# Reading the interface between a nanobody and an acyl carrier protein

The target was an acyl carrier protein from Actinomycetes, and the starting binder was a 122-residue nanobody.

Target sequence: MPESSDRAEVFEGLAHIISNILKIPLDRITEESRITDLALVESIKLLRIAGKMERQFGIELEDDVLFQKAPLGDIANEVVALRRAARDEQRSAA

Starting nanobody: QVQLVESGGGLVQPGGSLRLSCAASGFTSDDVDMGWYRQAPGKQRELVARFLSTGFTFYADSVKGRFTISGDNAKNTVYLQMNSLKPEDTAVYYCNADEWDDDGTYEGYQYWGQGTQVTVSS

Predicted complex (target, then binder):
Amino acid sequence: MPESSDRAEVFEGLAHIISNILKIPLDRITEESRITDLALVESIKLLRIAGKMERQFGIELEDDVLFQKAPLGDIANEVVALRRAARDEQRSAA
Amino acid sequence: QVQLVESGGGLVQPGGSLRLSCAASGFTSDDVDMGWYRQAPGKQRELVARFLSTGFTFYADSVKGRFTISGDNAKNTVYLQMNSLKPEDTAVYYCNADEWDDDGTYEGYQYWGQGTQVTVSS
Repeated sequence: MPESSDRAEVFEGLAHIISNILKIPLDRITEESRITDLALVESIKLLRIAGKMERQFGIELEDDVLFQKAPLGDIANEVVALRRAARDEQRSAA
Repeated sequence: QVQLVESGGGLVQPGGSLRLSCAASGFTSDDVDMGWYRQAPGKQRELVARFLSTGFTFYADSVKGRFTISGDNAKNTVYLQMNSLKPEDTAVYYCNADEWDDDGTYEGYQYWGQGTQVTVSS
């Protein structure tokens, strides 16, 4: 099944959002990157990153996800899990 | 005032093609993500494709390889080229824009067009 393809797509979307907001070249962003290592990041920019992720992936993030200084690969894993949970809720409601 | 104006919908036979256009105006920010959503009768509105301000594109699985989104943020116009159309693509297609500015709005400002009907039927 295309689970690894879904994760790769999520990571790619996340990297583009971060590149746009933090003005970091896309090729400097990897799954091992941490947002705080890429740039000096104001809280408002972290919240914009989170807002764009929620809109792009149809999810609701907890307030402190991006503040945990996790590798982007771990954040992508959480986004995949949240997308799957949201999809399952929509099917139940039907 | 932000306005989104869709065009290009219509009736087409299965296997056919259509090109949707969305002309946008009134944004005050350079950070605008645009896209297309669709809603069939009795179904929830679903994402079809997005075109981010960076040029990154994203597609729903159901349209990958058949639909292509393109555009230019400087022109505030996005296009959806829809090829190999199927009856299940029948829906109202909505242009969407998310405008992000520096005033701290986490969710952004979301705008929608009026929709354009696409009907795929023999």

Every structure and binding effect described here was computed, not measured. Residues are numbered sequentially along each chain, not by an antibody scheme.

The starting design lay against the target's helices. In CDR1, Asp31 and Asp33 formed salt bridges with target Lys52, and Asp31 also reached target Arg48. CDR2 ran along target Glu9, Glu12, His16, Asn20 and Gln56, while CDR3 covered the helix from target Ile44 to Arg55. In the framework, Lys64 paired with target Glu9.

Each trial mutated the best binder so far, called the template, and was compared with it.

## Trial 1: Asp101Leu + Tyr106Pro

In CDR3, Asp101 made a backbone hydrogen bond to target Arg48, and Tyr106 packed against target Ile44 and Leu47. Under these mutations, predicted affinity went up, and the variant became the template.

Both new residues kept those contacts. The binder's Thr105 gained a backbone hydrogen bond to target Arg48, while its Asp31 lost the salt bridge there. Proline may have stiffened the loop usefully, but neither mutation was tested alone.

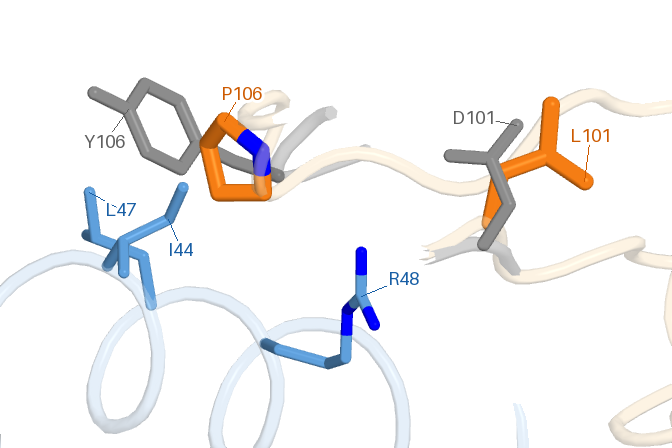
Asp101Leu + Tyr106Pro near target Ile44, Leu47 and Arg48, with the old binder overlaid on the new pose (old side chains gray, new ones orange, target residues blue). Throughout, dashed lines are the polar contacts of just the one model drawn; the description keeps to bonds found in a majority of the models.

## Trial 2: Asp98Ala + Trp100Tyr

Asp98 formed a salt bridge with target Arg55, and its CDR3 neighbor Trp100 rested on target Arg48 and Lys52. With these mutations, the binder was predicted to bind far less avidly, so the template stayed.

No reliable binding arrangement emerged. Losing the charge, shrinking the ring, or both could have been responsible.

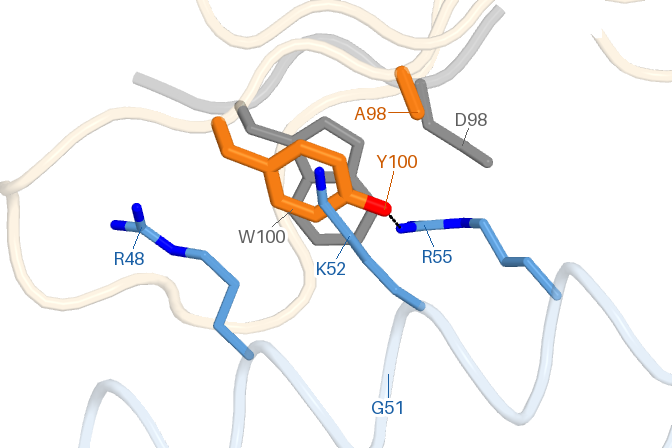
Asp98Ala + Trp100Tyr with target Arg48, Gly51, Lys52 and Arg55.

## Trial 3: Phe56Ile

Phe56 in CDR2 lay against target Glu12, Gly13 and His16. Modelled binding deteriorated, and the mutation was dropped.

Isoleucine held only target His16, and the binder's Lys64 lost its salt bridge with target Glu9. A flat ring probably covered the helix surface around the tiny glycine better than a short, branched chain could.

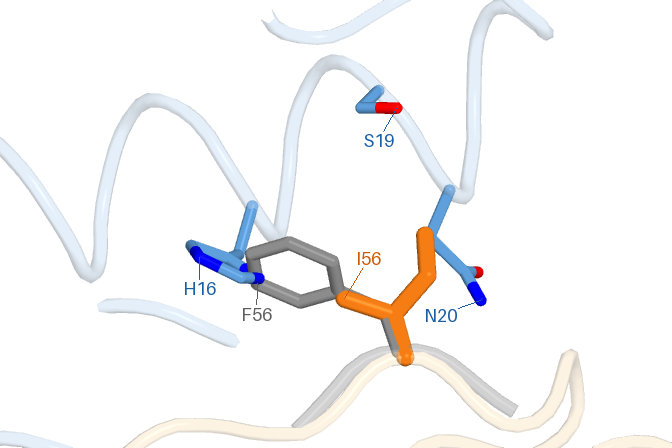
Phe56Ile near target His16, Ser19 and Asn20, with the old binder overlaid on the new pose.

## Trial 4: Asp31Asn + Asp102Glu

Asp31 in CDR1 paired with target Lys52, and Asp102 in CDR3 with target Arg48. The modelled interface after these mutations was plausibly less stable, and neither was kept.

Glu102 preserved its salt bridge, whereas Asn31 offered only a hydrogen bond. The lost charge was a likely cause, though the longer glutamate may have contributed.

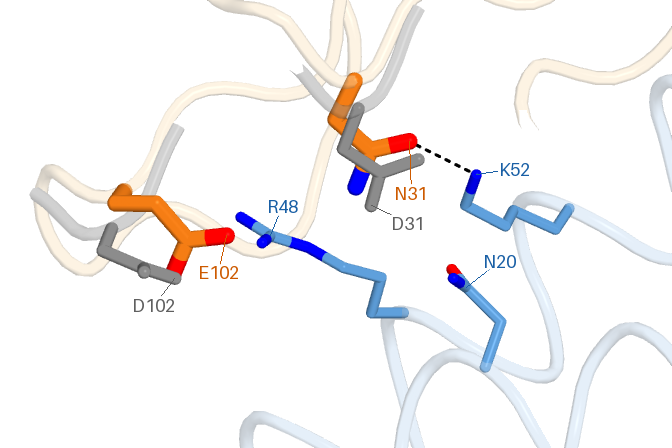
Asp31Asn + Asp102Glu with target Asn20, Arg48 and Lys52.

## Trial 5: Phe58Asn

Phe58 in CDR2 packed against target Glu9, Gln56, Phe57 and Arg83. Carrying Phe58Asn, the binder was greatly improved in predicted binding and became the template.

Asparagine gave up target Arg83 but hydrogen-bonded to both the backbone and side chain of target Gln56. Nearby, the binder's Leu52 now packed on target Ile17, and its Thr54 hydrogen-bonded to target His16. Framework Arg45 also gained a backbone hydrogen bond to target Gln90. The small amide apparently satisfied polar groups that a phenyl ring could not, and let CDR2 settle closer.

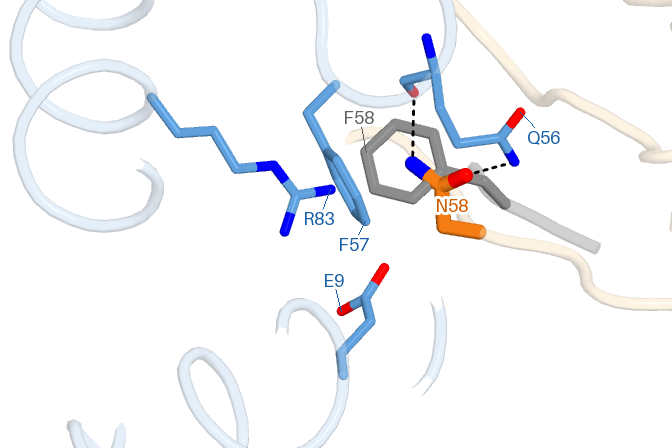
Phe58Asn with target Glu9, Gln56, Phe57 and Arg83.

## Trial 6: Phe56Tyr

Phe56 now touched target Glu9, Glu12, Gly13, His16, Gln56 and Phe57. Under Phe56Tyr, computed affinity went down, and the template was retained.

Tyrosine hydrogen-bonded to the backbone of target Glu9 but lost target Phe57, and the binder's Leu52 left target Ile17. Accommodating the hydroxyl seemingly disturbed a close fit, so a new hydrogen bond did not guarantee a gain.

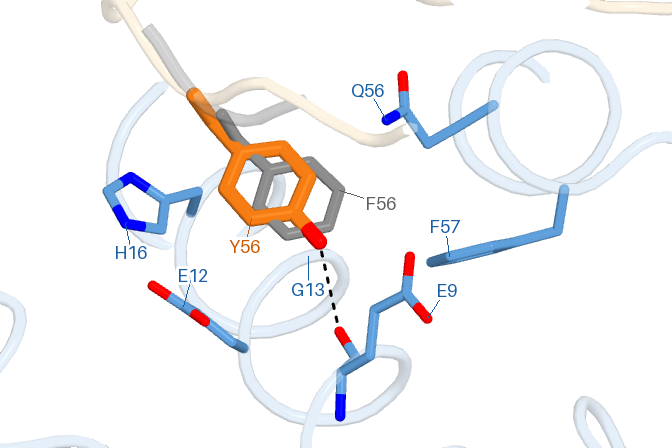
Phe56Tyr with target Glu9, Glu12, Gly13, His16, Gln56 and Phe57.

## Trial 7: Arg50Lys

Arg50 in CDR2 packed against target Arg55 and Gln56, hydrogen-bonding to the former's backbone and to the latter. With lysine there, the binder was expected to bind much less avidly, and the mutation was discarded.

Lysine only grazed those residues. Since the charge was preserved, arginine's reach and its flat, hydrogen-bonding guanidinium group probably mattered more.

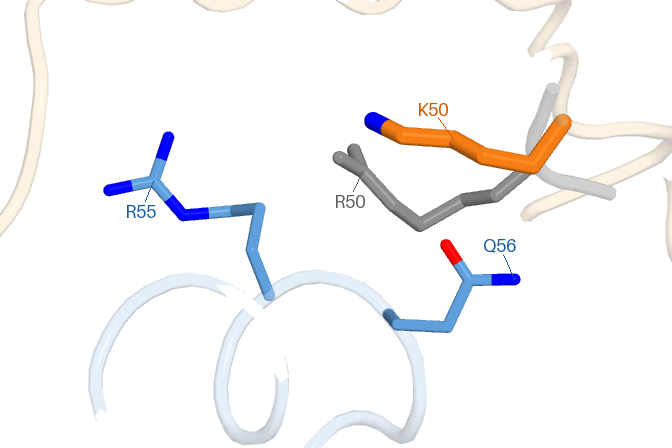
Arg50Lys with target Arg55 and Gln56.

## Trial 8: Trp100Pro + Gly104Met

Trp100 spread over target Arg48, Gly51, Lys52 and Arg55, while Gly104, also in CDR3, brushed target Ile44. Predicted binding deteriorated sharply, leaving the template in place.

Neither new residue made lasting contact, and the binder's Asp31 lost target Lys52. Tryptophan's broad ring suits long basic side chains, so its removal was a plausible cause, although either mutation could have reshaped the loop.

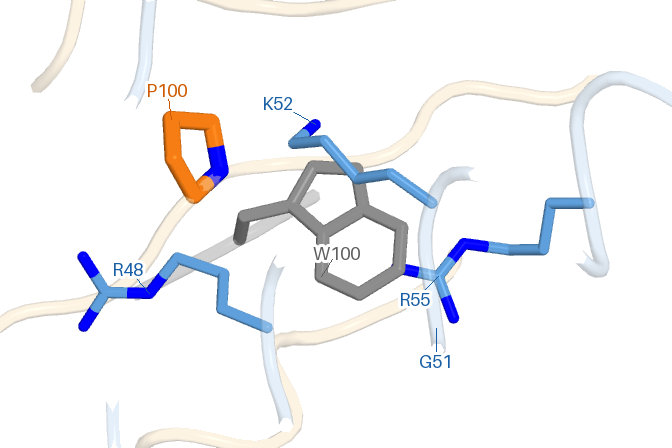
Trp100Pro with target Arg48, Gly51, Lys52 and Arg55.

## Trial 9: Asp30Ser

Asp30 in CDR1 had no consistent contact with the target. The interface after Asp30Ser was predicted to be more stable, and this variant became the template.

Serine made no lasting contact either. The binder's Asn96 gained a hydrogen bond to target Arg55, and its Arg50 lay close to that like charge. Any benefit was presumably indirect, as the contacts did not clearly explain it.

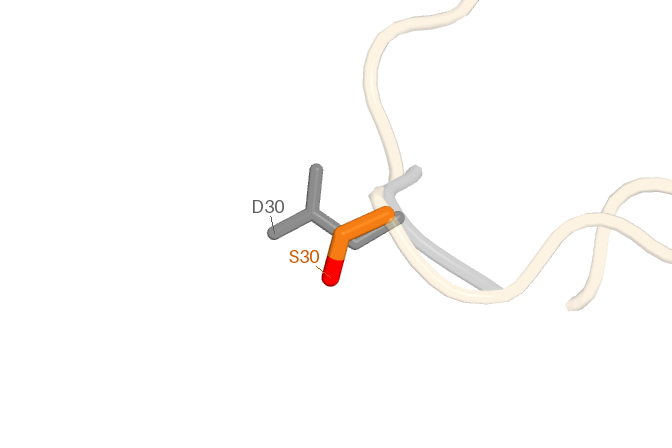
Asp30Ser, with no target residue close enough to be drawn.

## Trial 10: Asp31Thr

Asp31 still formed its salt bridge with target Lys52. Carrying Asp31Thr, the binder was impaired in predicted binding, so aspartate stayed.

Threonine scarcely reached the lysine, and the binder's Asn96 lost its bond to target Arg55. Together with trial 4, this suggested that negative charge was useful here.

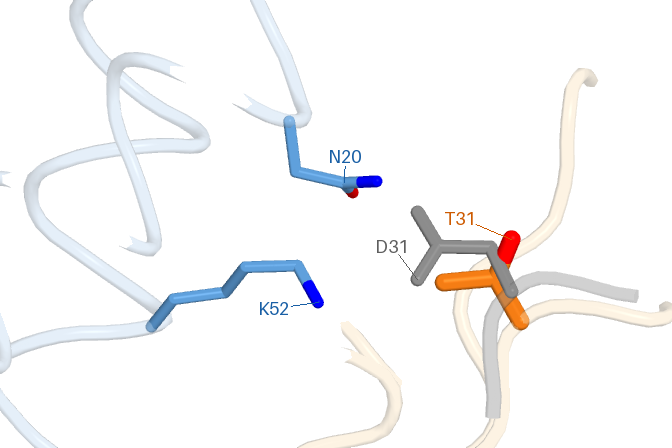
Asp31Thr with target Asn20 and Lys52.

## Trial 11: Arg50His

Arg50 lay against target Arg55 and Gln56, bonded to the backbone of Arg55 despite their like charges. Under Arg50His, predicted affinity fell steeply, and the template stood.

Histidine hydrogen-bonded to the backbone of target Gln56 but lost target Arg55. The binder's Leu52, Thr54 and Phe56 also shed contacts, suggesting that the long arginine helped seat the whole loop.

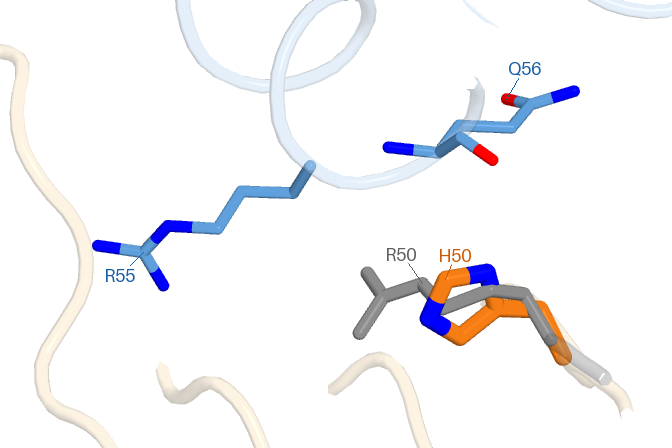
Arg50His with target Arg55 and Gln56.

## Trial 12: Tyr59Trp + Gly104Tyr

Tyr59 in CDR2 skimmed target Glu9 and Arg83, and Gly104 skimmed target Ile44. With both enlarged, the modelled binder bound less avidly, and the pair was dropped.

Trp59 remained peripheral, while Tyr104 packed on target Ile44. The contacts did not account for the decline, though replacing glycine may have strained CDR3.

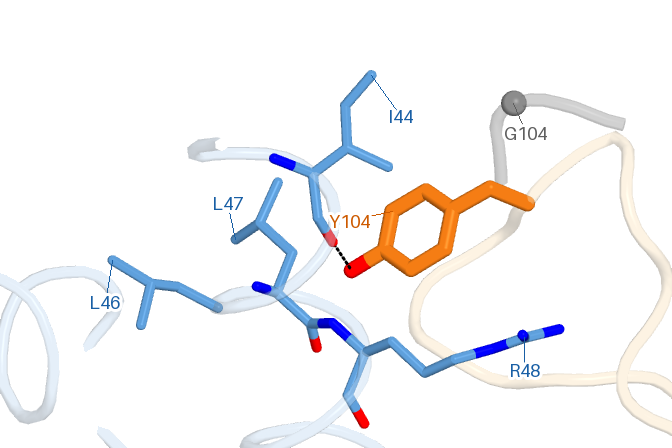
Gly104Tyr near target Ile44, Leu46, Leu47 and Arg48, with the old binder overlaid on the new pose.

## Trial 13: Asn58Phe

Asn58 hydrogen-bonded to target Gln56 and packed against target Glu9 and Phe57. With the original phenylalanine restored, computed binding deteriorated greatly, so asparagine stayed.

The ring packed on target Gln56, Phe57 and Arg83 without hydrogen bonding. The binder's Leu52 and Thr54 lost the contacts gained in trial 5, supporting the idea that asparagine helped its neighbors fit.

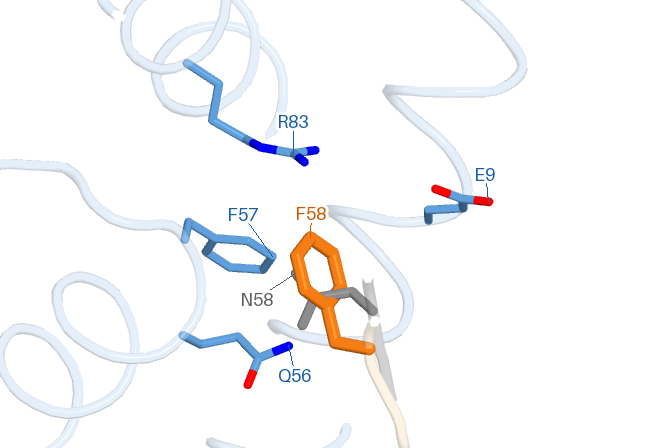
Asn58Phe with target Glu9, Gln56, Phe57 and Arg83.

## Trial 14: Phe56Leu

Phe56 bridged the target's Glu9 to His16 stretch and its Gln56 and Phe57. The modelled interface after Phe56Leu was much less stable, and the mutation was not kept.

Leucine touched only target Glu12 and His16, and the binder's Leu52 and Thr54 again lost contacts. With isoleucine and tyrosine also faring worse, this site appeared to prefer a plain aromatic ring.

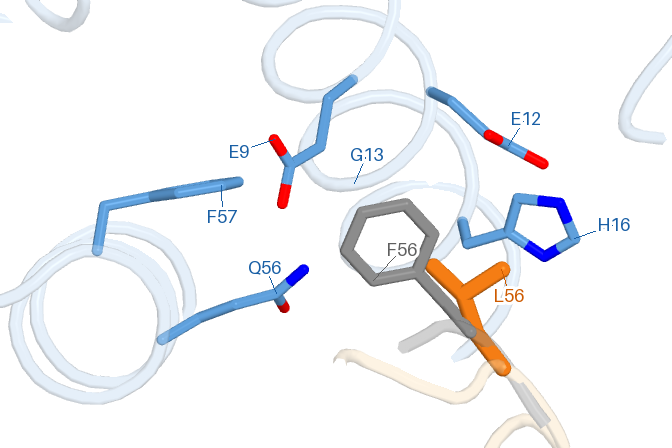
Phe56Leu with target Glu9, Glu12, Gly13, His16, Gln56 and Phe57.

## Trial 15: Asp31Thr + Arg50Ala

Asp31 held target Lys52, and Arg50 held target Arg55 and Gln56. Carrying both mutations, the binder was severely impaired in predicted binding, and the template remained.

The nanobody docked differently, with Ala50 against target Lys23 and Thr31 making no lasting contact. Asp31Thr alone had cost less, so losing the arginine probably added to the damage.

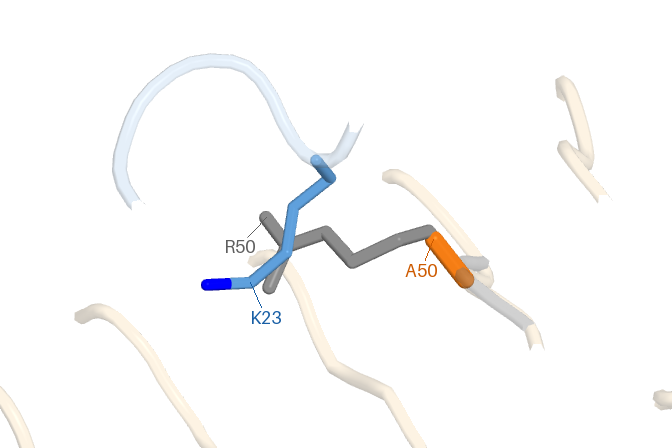
Arg50Ala near target Lys23, with the old binder overlaid on the new pose.

## Trial 16: Arg50Tyr + Ser53Gly

Arg50 engaged target Arg55 and Gln56, while Ser53, also in CDR2, lightly touched target Asn20. Under these mutations, expected affinity dropped sharply, and both were discarded.

The prediction settled on no dependable pose. This fitted the other replacements of Arg50, although added flexibility from glycine could also have hurt.

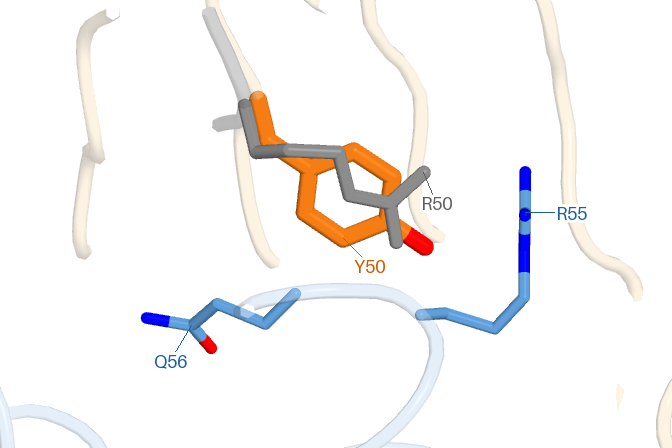
Arg50Tyr with target Arg55 and Gln56.

## Trial 17: Ser53Ile

Ser53 sat at the interface's edge, just reaching target Asn20. With Ser53Ile, the binder was predicted to bind about as before, and the template was kept.

Isoleucine only brushed target Asn20 and Lys52, and the binder's Asn96 and Gln110 lost contact with target Arg55. The larger side chain probably found little surface to bury.

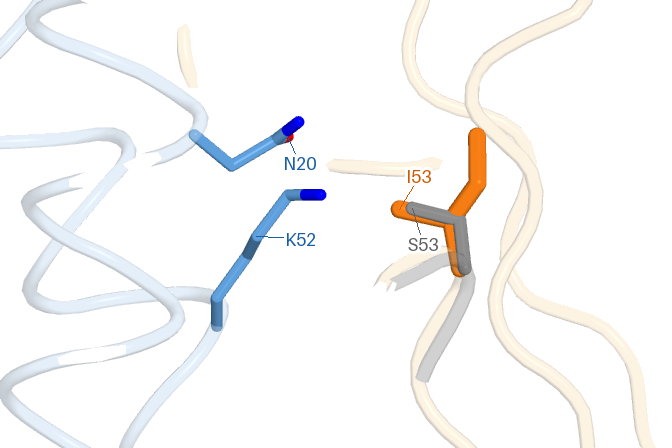
Ser53Ile with target Asn20 and Lys52.

## Trial 18: Asp33Ile

Asp33 in CDR1 formed a salt bridge with target Lys52. Modelled binding deteriorated greatly, and the mutation was dropped.

The nanobody adopted another pose, placing Ile33 against target Ile44, Leu47 and Arg48. The salt bridge had probably helped fix its orientation.

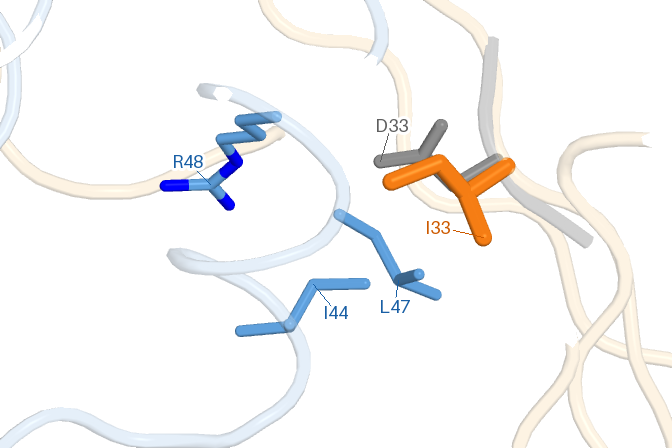
Asp33Ile near target Ile44, Leu47 and Arg48, with the old binder overlaid on the new pose.

## Trial 19: Asp33Leu

The template's Asp33 was still paired with target Lys52. The interface after Asp33Leu was predicted to be far less stable, so aspartate stayed.

Leucine packed on target Arg55 and Gln56 instead. The binder's Asp31 and Asp102 gained salt bridges to target Arg48, while its Thr105 lost its bond there. As with isoleucine, hydrophobic packing seemingly could not replace the charge pair.

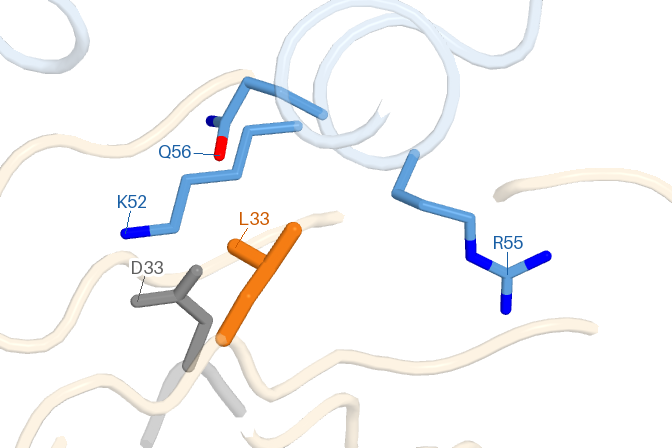
Asp33Leu with target Lys52, Arg55 and Gln56.

## The final design

The best design, from trial 9, carried Asp30Ser + Phe58Asn + Asp101Leu + Tyr106Pro. Its predicted binding was far better than the starting design's, and its interface was modelled with moderate confidence.

Final nanobody: QVQLVESGGGLVQPGGSLRLSCAASGFTSSDVDMGWYRQAPGKQRELVARFLSTGFTNYADSVKGRFTISGDNAKNTVYLQMNSLKPEDTAVYYCNADEWLDDGTPEGYQYWGQGTQVTVSS

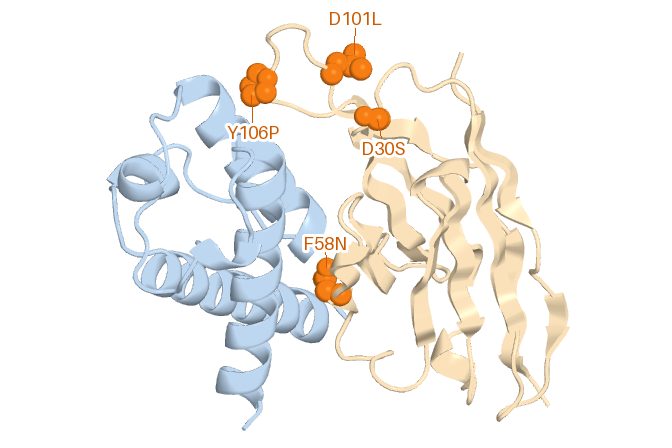
The final complex, with the target pale blue, the binder pale orange and side chains that differ from the start as orange spheres.

## What this target wants from a binder

The predictions favored acidic partners for target Lys52, supplied by the binder's Asp33 and Asp31. In CDR2, they favored arginine at 50 against target Arg55 and Gln56, phenylalanine at 56 over target Gly13 and His16, and a small amide, asparagine, at 58 to hydrogen-bond with target Gln56.

In CDR3, they supported keeping Asp98 and Trp100 against the target's basic helix, and favored Leu101 with Pro106 near target Ile44, Leu47 and Arg48, though these positions were only changed in pairs. Away from the interface, serine was preferred to aspartate at binder position 30, while position 53 tolerated isoleucine without benefit.

The predictions argued against neutralizing the binder's Asp31 or Asp33, restoring a phenyl ring at 58, or adding bulk at 59 and 104 together. Even conservative swaps of its Arg50 and Phe56 lowered predicted binding, probably because shape and hydrogen-bond geometry mattered as much as chemical class.